# Designing a minibinder for an Agromyces response regulator

A surface that mixes small nonpolar side chains, a bulky aromatic ring and exposed polar groups poses a problem of balance. A binder must cover the nonpolar parts without colliding with them, and supply partners for the polar groups it takes out of water. Here that surface belongs to a response regulator transcription factor from Agromyces, and the sequence may represent just one domain.

Target sequence: MTSPESTSESSGPVVVVDDHPLVRRAIVAALIQGGLPALECSVPNPDAAAAWIATLRPGSVVLDIDLGRGFEDAGRLITPILVAAGWRVIILTGNRDRETLGACLAAGAAGWVGKDHPLDEIVALIRRAVAGDEIVSYDERVRALALFREGAAGASRLALLSPREREVLDKIFEGLSAQEIAAEFIVSVHTVRTQIKSVLRKLQVPSQLSAVALVRHLQH

Starting binder, 90 residues: SEGPLSEGELEAAVAELRKRLKTLEREIRDKDTSQEELESKLDTIREKAKEYQEKNDSEALYKIFKKLARARKVLDQIAEGGDFDYDFDD

Here is the predicted structure of the unmutated complex.
């Protein structure tokens, strides 16, 4: 019989937050069967979910990034709130891109578990993460954080463009040549080429194709 | 239940939870009730408040969660052998 006064993180609850009832219940049932004090959270508003979680002694939260309509990124956004409240946050993800997972790590998440694993494997990874084990390799963590930081840096560089430079970038994104842009803006082709060079320099990308790729990435 | 509470039903539910919470706060302050009984009462209020919030997104219920979180922290401090002087009336 284990002491209820243990100070380990295993003494707190494991709260599962997911808007898919069957997935949520299956994970909770398997965690309970494995001896962990697991609880469901189906509170639809993420801020209210975080506030309800705060009424418990801190333990671990298994948190889906996408909590449904209007809350598709809410799990990422409430991660820092939960971490600041003393919770260990383990991200549960379907096919979330690595940049978003990097944002979760930067906010203090302990790691992530893919929903594409069999249930018993998902549960085993959650149990390891609750116990404090690293469940995401060092290389995967570094890659995810690098992608997040590159995305944040890219958005910052985009904000440095002048209004005219932003207009030029928009036309490049639409597929217009320098000649077509010059005709549309009623300026010389040399003026447009100078503006394109300034856009590429400020965005720190080597080509118009790279600039288009950056804008597509930031739009998602 | 099968649907969101009406506005009047929600107001009554919130009023009931507030009464239970004030009673709990007084019992914590009076120090006549066991730690186990106080924690059980807190758990009951928390579970009922969660049930209502799942049906109705409510600012009043969010505020009840905040007071419950403070009560839990006070009970943890008492269990660790500390004193408490926090005012629950904020």
């Amino acid at each position: 019989m284990t002491s209820p006064e243990s100070t380990s993180e295993s003494s707190g609850p494991v709260v599962v937050v997911d808007d898919h009832p069957l997935v949520r219940r299956a994970i909770v049932a398997a965690l309970i069967q494995g001896g962990l004090p697991a609880l469901e959270c189906s509170v639809p508003n993420p801020d209210a979910a975080a506030a309800w979680i705060a009424t418990l002694r801190p333990g671990s939260v298994v948190l889906d990034i996408d909590l449904g309509r209007g809350f598709e990124d809410a799990g990422r956004l409430i991660t820092p709130i939960l971490v600041a409240a003393g919770w260990r946050v383990i991200i549960l993800t379907g096919n979330r891109d690595r940049e978003t997972l990097g944002a979760c790590l930067a906010a203090g998440a302990a790691g992530w578990v893919g929903k594409d694993h069999p249930l018993d494997e998902i549960v085993a990874l959650i149990r390891r993460a609750v116990a404090g084990d690293e469940i995401v390799s060092y290389d995967e963590r570094v890659r995810a954080l690098a992608l997040f930081r590159e995305g944040a840096a890219g958005a910052s560089r985009l904000a440095l463009l002048s209004p005219r430079e932003r207009e030029v970038l928009d036309k490049i994104f639409e597929g217009l040549s320098a000649q077509e842009i010059a005709a549309e803006f009623i300026v010389s082709v040399h003026t447009v080429r100078t503006q394109i060079k300034s856009v590429l320099r400020k965005l720190q990308v080597p080509s118009q194709l790279s600039a288009v790729a950056l804008v597509r990435h930031l739009q998602h | 239940s099968e649907g969101p509470l009406s506005e009047g039903e929600l107001e009554a539910a919130v009023a009931e939870l507030r009464k239970r919470l004030k009673t709990l706060e007084r019992e914590i302050r009076d120090k006549d009730t066991s730690q186990e009984e106080l924690e059980s009462k807190l758990d009951t209020i928390r579970e009922k408040a969660k049930e209502y919030q799942e049906k109705n997104d409510s600012e009043a219920l969010y505020k009840i969660f905040k007071k419950l979180a403070r009560a839990r922290k006070v009970l943890d401090q008492i269990a660790e052998g500390g004193d408490f002087d926090y005012d629950f009336d904020d």

All structures and binding outcomes here come from computation, and none was measured.

The site includes a strand carrying the target's Glu40 and Cys41, a loop from Ser42 to Asn45, a helix bearing Ala48, Ala51, Trp52, Ala54 and Thr55, and then Leu56 and Arg57 in another loop. The binder meets it mainly with helices 2 and 3. Each mutant is made from the running best, initially the starting design, and compared with it.

## 1. K50L

The binder's Lys50, in helix 2, hydrogen-bonds to the backbone of the target's Glu40 and rests against Trp52. Computed binding goes down with leucine, and no reliable pose emerges. Leucine cannot make that side-chain hydrogen bond, and in this setting its packing may not repay the loss.

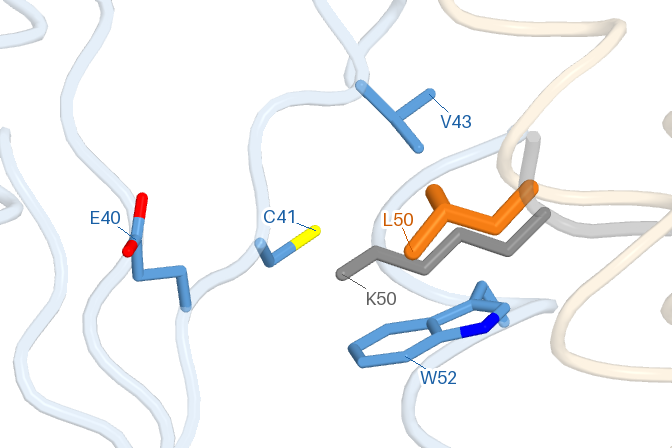
K50L near the target's Glu40, Cys41, Val43 and Trp52, with the old side chain gray, the new one orange and target residues blue. In every panel, a dashed line is a polar contact in that particular model; the text goes by what most predictions agree on, which may be fewer bonds.

## 2. F65L

In binder helix 3, Phe65 lies against the target's Ala51, Trp52 and Thr55. The calculation disfavors leucine here and leaves the binder's placement uncertain. A smaller side chain might cover the patch less well in this design, but there are no dependable contacts to confirm that.

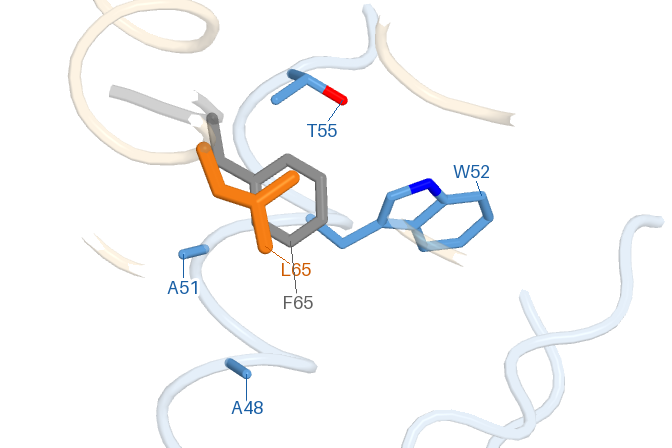
F65L beside the target's Ala51, Trp52 and Thr55.

## 3. R72N

Arg72, further along binder helix 3, hydrogen-bonds to the backbone of the target's Ala54 and Leu56 and touches Leu56 and Arg57. Asparagine is predicted to destabilize the complex severely, with no trustworthy pose. It is probably too short to reach the end of the target helix.

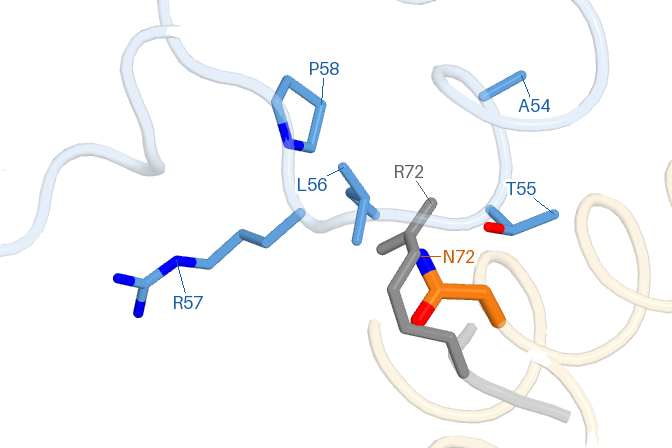
R72N with the target's Ala54, Thr55, Leu56 and Arg57.

## 4. D76Y

The binder's Asp76, also in helix 3, forms a salt bridge with the target's Arg57. The tyrosine mutant is less likely to bind, by the model, and its position is unresolved. An aromatic ring can stack on arginine, but that seems a poor substitute for the negative charge.

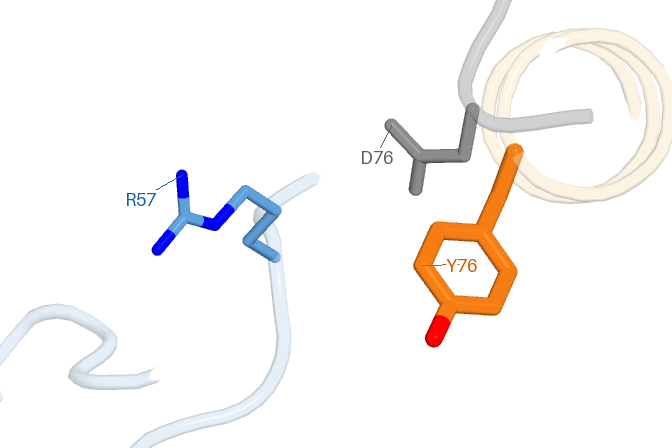
D76Y next to the target's Arg57.

## 5. R46Y + F65M + D76E

Arg46 of binder helix 2 leans on the target's Thr55 and Leu56, while Phe65 covers the patch around Trp52 and Asp76 pairs with Arg57. The combination is predicted to be strongly deleterious, and the model cannot place it with confidence. Methionine stays nonpolar and glutamate stays acidic, whereas tyrosine removes a charge, but no one mutation can be singled out as the cause.

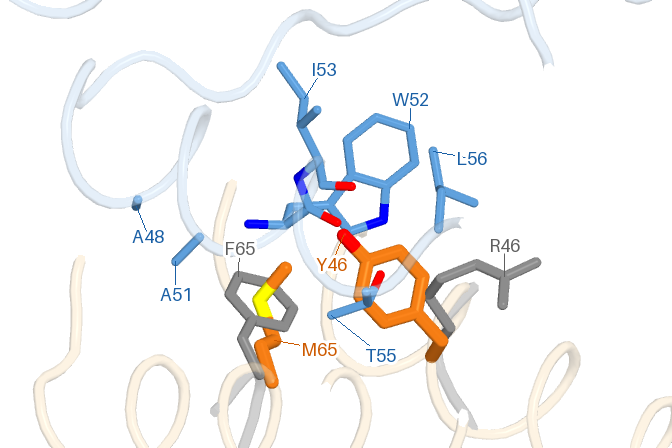
F65M and R46Y, overlaid on the earlier design's pose, near the target's Ala51, Trp52, Thr55 and Leu56.

## 6. F65W

This mutant enlarges the binder ring that sits on the target's Ala51, Trp52 and Thr55. Computed binding falls, and no dependable arrangement is found. Tryptophan may be too bulky to fit between the two helices.

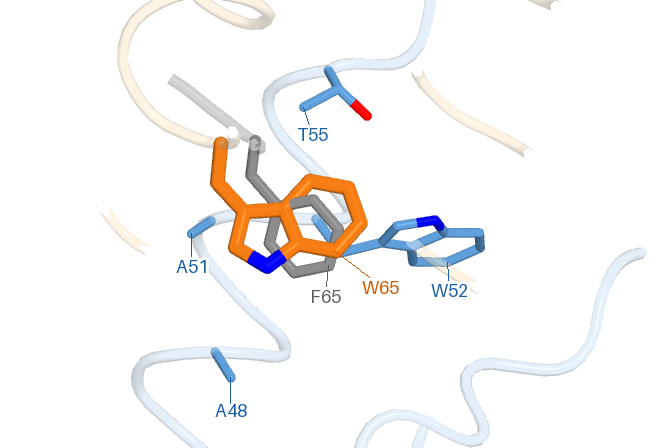
F65W facing the target's Ala48, Ala51, Trp52 and Thr55.

## 7. D57Q

From the loop after binder helix 2, Asp57 touches and hydrogen-bonds to the target's Asn45. Glutamine is disfavored by the calculation, which settles on no clear pose. It can still form hydrogen bonds, so the short reach or the charge of aspartate may be what matters.

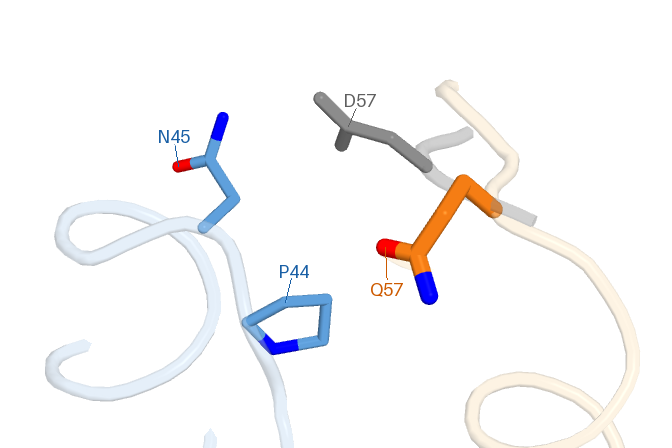
D57Q by the target's Pro44 and Asn45.

## 8. E54K

Glu54, in binder helix 2, hydrogen-bonds to the target's Ser42 and contacts Val43. With lysine, computed binding drops sharply and the docking becomes unreliable. The mutation reverses the charge and replaces a hydrogen-bond acceptor with a donor, probably spoiling the pairing with serine.

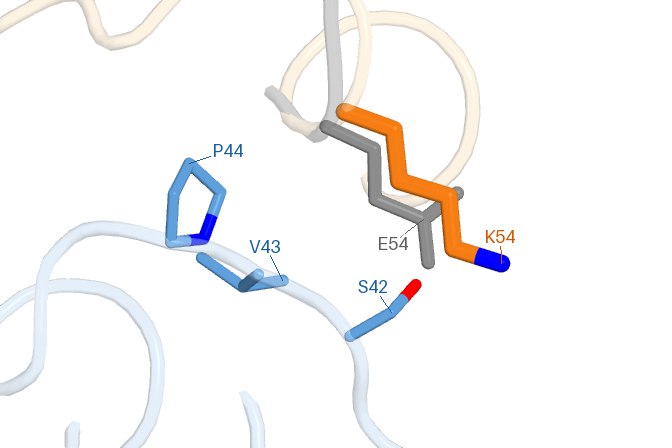
E54K, overlaid on the earlier design's pose, with the target's Ser42, Val43 and Pro44.

## 9. E25R

The binder's Glu25 lies in helix 1 and has no lasting contact with the target. Arginine is predicted to stabilize the complex, so this mutant becomes the running best. The new side chain makes no lasting contact either, and the interface does not explain the gain. An effect on the binder's own fold or overall charge is possible.

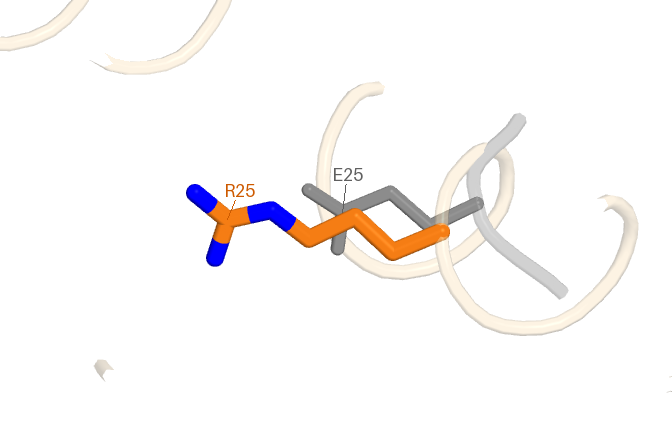
E25R, with no target residue near enough to draw.

## 10. R72D

In the running best, the binder's Arg72 rests against the target's Arg57, bringing positive charges close together. Aspartate is predicted to be highly deleterious and yields no credible pose. An opposite charge looks attractive on paper, but aspartate is as short as asparagine, and it cannot donate hydrogen bonds to the nearby backbone carbonyls.

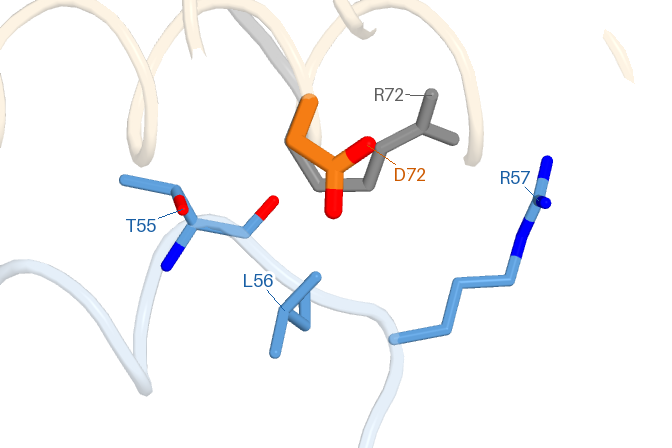
R72D, overlaid on the earlier design's pose, near the target's Thr55, Leu56 and Arg57.

## 11. A69D

Ala69 of binder helix 3 fits against the target's Ala54 and Thr55. By the model, the aspartate mutant is far less likely to bind, and its orientation is uncertain. This close approach probably has neither room for a larger group nor a partner for a buried charge.

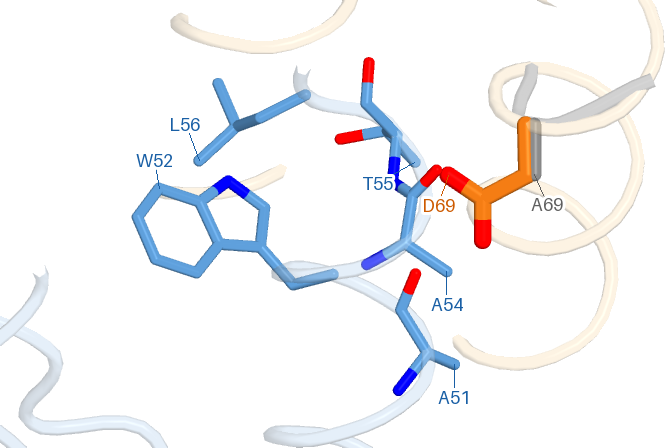
A69D, overlaid on the earlier design's pose, beside the target's Ala54 and Thr55.

## 12. F65L

The mutation from mutant 2 returns, now alongside E25R, with the binder's Phe65 still on the target's Ala51, Trp52 and Thr55. This time computed binding goes up, and F65L is carried forward. Leu65 contacts Ala51 and Trp52, and the binder's Arg46 gains a backbone hydrogen bond with Trp52.

The smaller side chain may let the helices settle differently. However, the contacts do not show why a distant mutation should reverse the result, so leucine's advantage is best read as dependent on context.

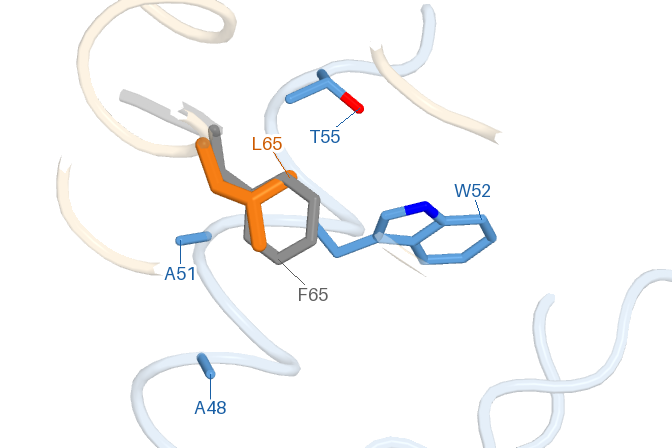
F65L in the Arg25 binder, with the target's Ala51, Trp52 and Thr55.

## 13. Q53L

Gln53, in binder helix 2, sits against the target's Val43 and Ala48. The calculation favors leucine, which joins the running best. Leu53 touches the same residues, and its hydrocarbon side chain probably suits them better than a polar amide.

Elsewhere, the binder's Leu65 now reaches Thr55, and its Arg72 no longer holds its charge close to Arg57. The binder's Tyr62 and Ala69 lose contact with the target's Asp47 and Ala54, respectively.

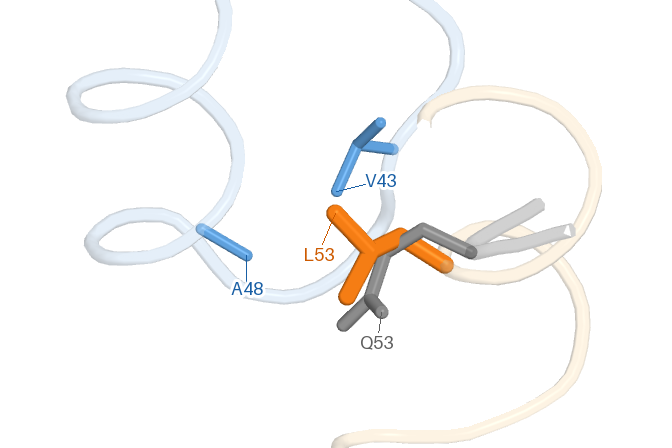
Q53L against the target's Val43 and Ala48.

## 14. R20K

Arg20, in binder helix 1, makes no consistent contact with the target. Lysine is predicted to be about neutral and is not kept. It preserves the charge and also stays off the interface, which fits the lack of effect.

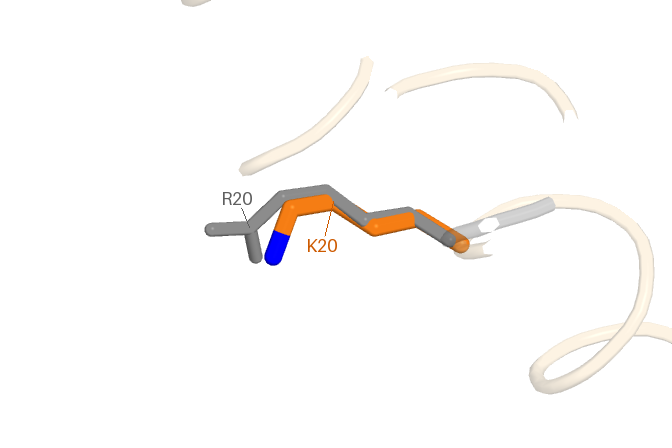
R20K, with no target residue within drawing range.

## 15. R72Q

The binder's Arg72 now hydrogen-bonds to the backbone of the target's Ala54, Thr55 and Leu56, and lies along Leu56 and Arg57. Glutamine is predicted to destabilize the complex and is set aside. Gln72 only grazes Thr55, Leu56 and Arg57.

The binder's Arg46 and Tyr62 gain hydrogen bonds to the target backbone, its Leu53 trades Ala48 for Trp52, and its Asp57 loses packing against Asn45. These shifts apparently do not compensate. Every replacement tried at position 72 is shorter and lacks the guanidinium group, suggesting that reach and hydrogen-bond donation both count.

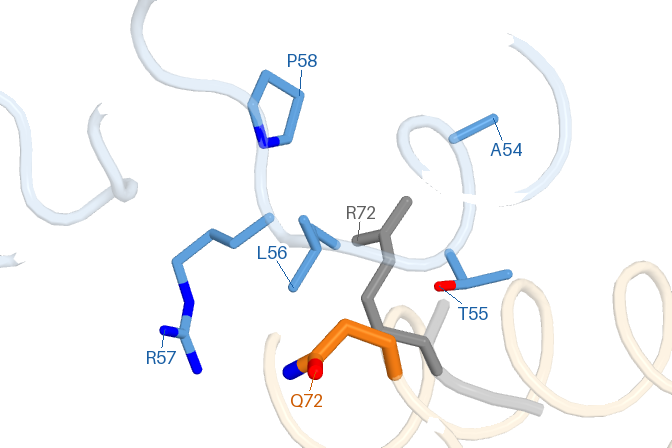
R72Q alongside the target's Ala54, Thr55, Leu56 and Arg57.

## 16. E47Y + K50L + Y62V

In binder helix 2, Glu47 just brushes the target's Trp52, while Lys50 touches that ring and hydrogen-bonds to the Glu40 backbone. Tyr62, in helix 3, hydrogen-bonds to the target's Asn45 and contacts Ala48. Together the mutations are predicted to be beneficial, and all three are kept.

Tyr47 now lies against Trp52, Leu50 meets Cys41, Val43 and Trp52, and Val62 retains the Ala48 contact. The binder's Arg46 gains hydrogen bonds to Thr55, including its backbone. A more continuous nonpolar surface around Trp52 may outweigh the lost hydrogen bonds. No mutation earns the credit individually, especially as K50L alone was disfavored in the starting design.

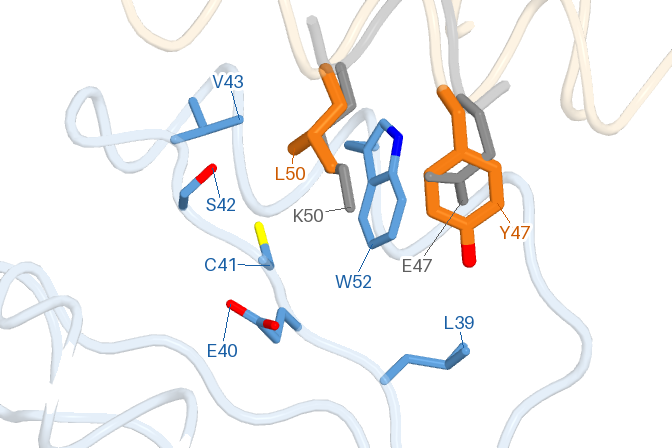
K50L and E47Y near the target's Cys41, Val43 and Trp52.

## The best design and what the target wants

Mutant 16 is the best overall, carrying E25R + E47Y + K50L + Q53L + F65L + Y62V. It is predicted to bind far better than the start, and its interface is modelled with confidence.

Final binder: SEGPLSEGELEAAVAELRKRLKTLRREIRDKDTSQEELESKLDTIRYKALEYLEKNDSEALVKILKKLARARKVLDQIAEGGDFDYDFDD

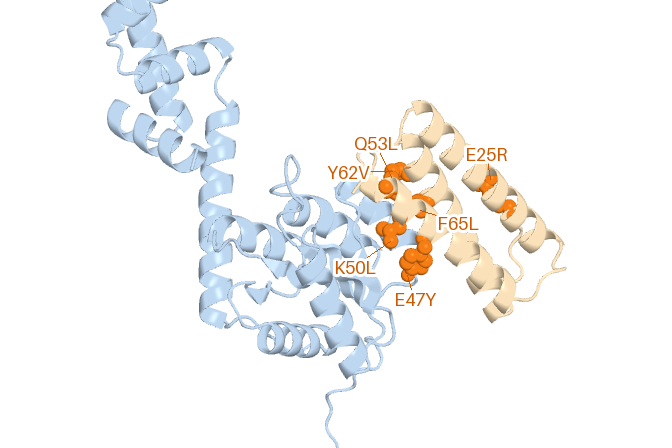
The final complex, with the target pale blue, the binder pale orange and side chains that differ from the start as orange spheres.

The predictions favor a nonpolar center over the target's Cys41, Val43, Ala48, Ala51 and Trp52. Binder Leu53 has the most direct support, while Leu65 helps only in the later background, and Tyr47, Leu50 and Val62 are supported as a set. Binder Leu68, never varied, and the small Ala69 extend this surface toward Thr55.

Around that center, the predictions favor keeping the binder's polar partners: Glu54 for the target's Ser42, Asp57 for Asn45, and Asp76 for Arg57. Binder Arg46 hydrogen-bonds to Trp52 and Thr55, though it was never changed alone. Position 72 prefers its long arginine, even though the final model places it near the like-charged Arg57. Binder Arg25 is favored for reasons the contacts leave open.

The calculations argue against shortening binder residue 72, putting an acid at 69, reversing the charge at 54, neutralizing 57 or 76, and enlarging 65 to tryptophan. Leucine at 50 or 65 should be judged in the full sequence, since each appears in both a disfavored and a favored mutant.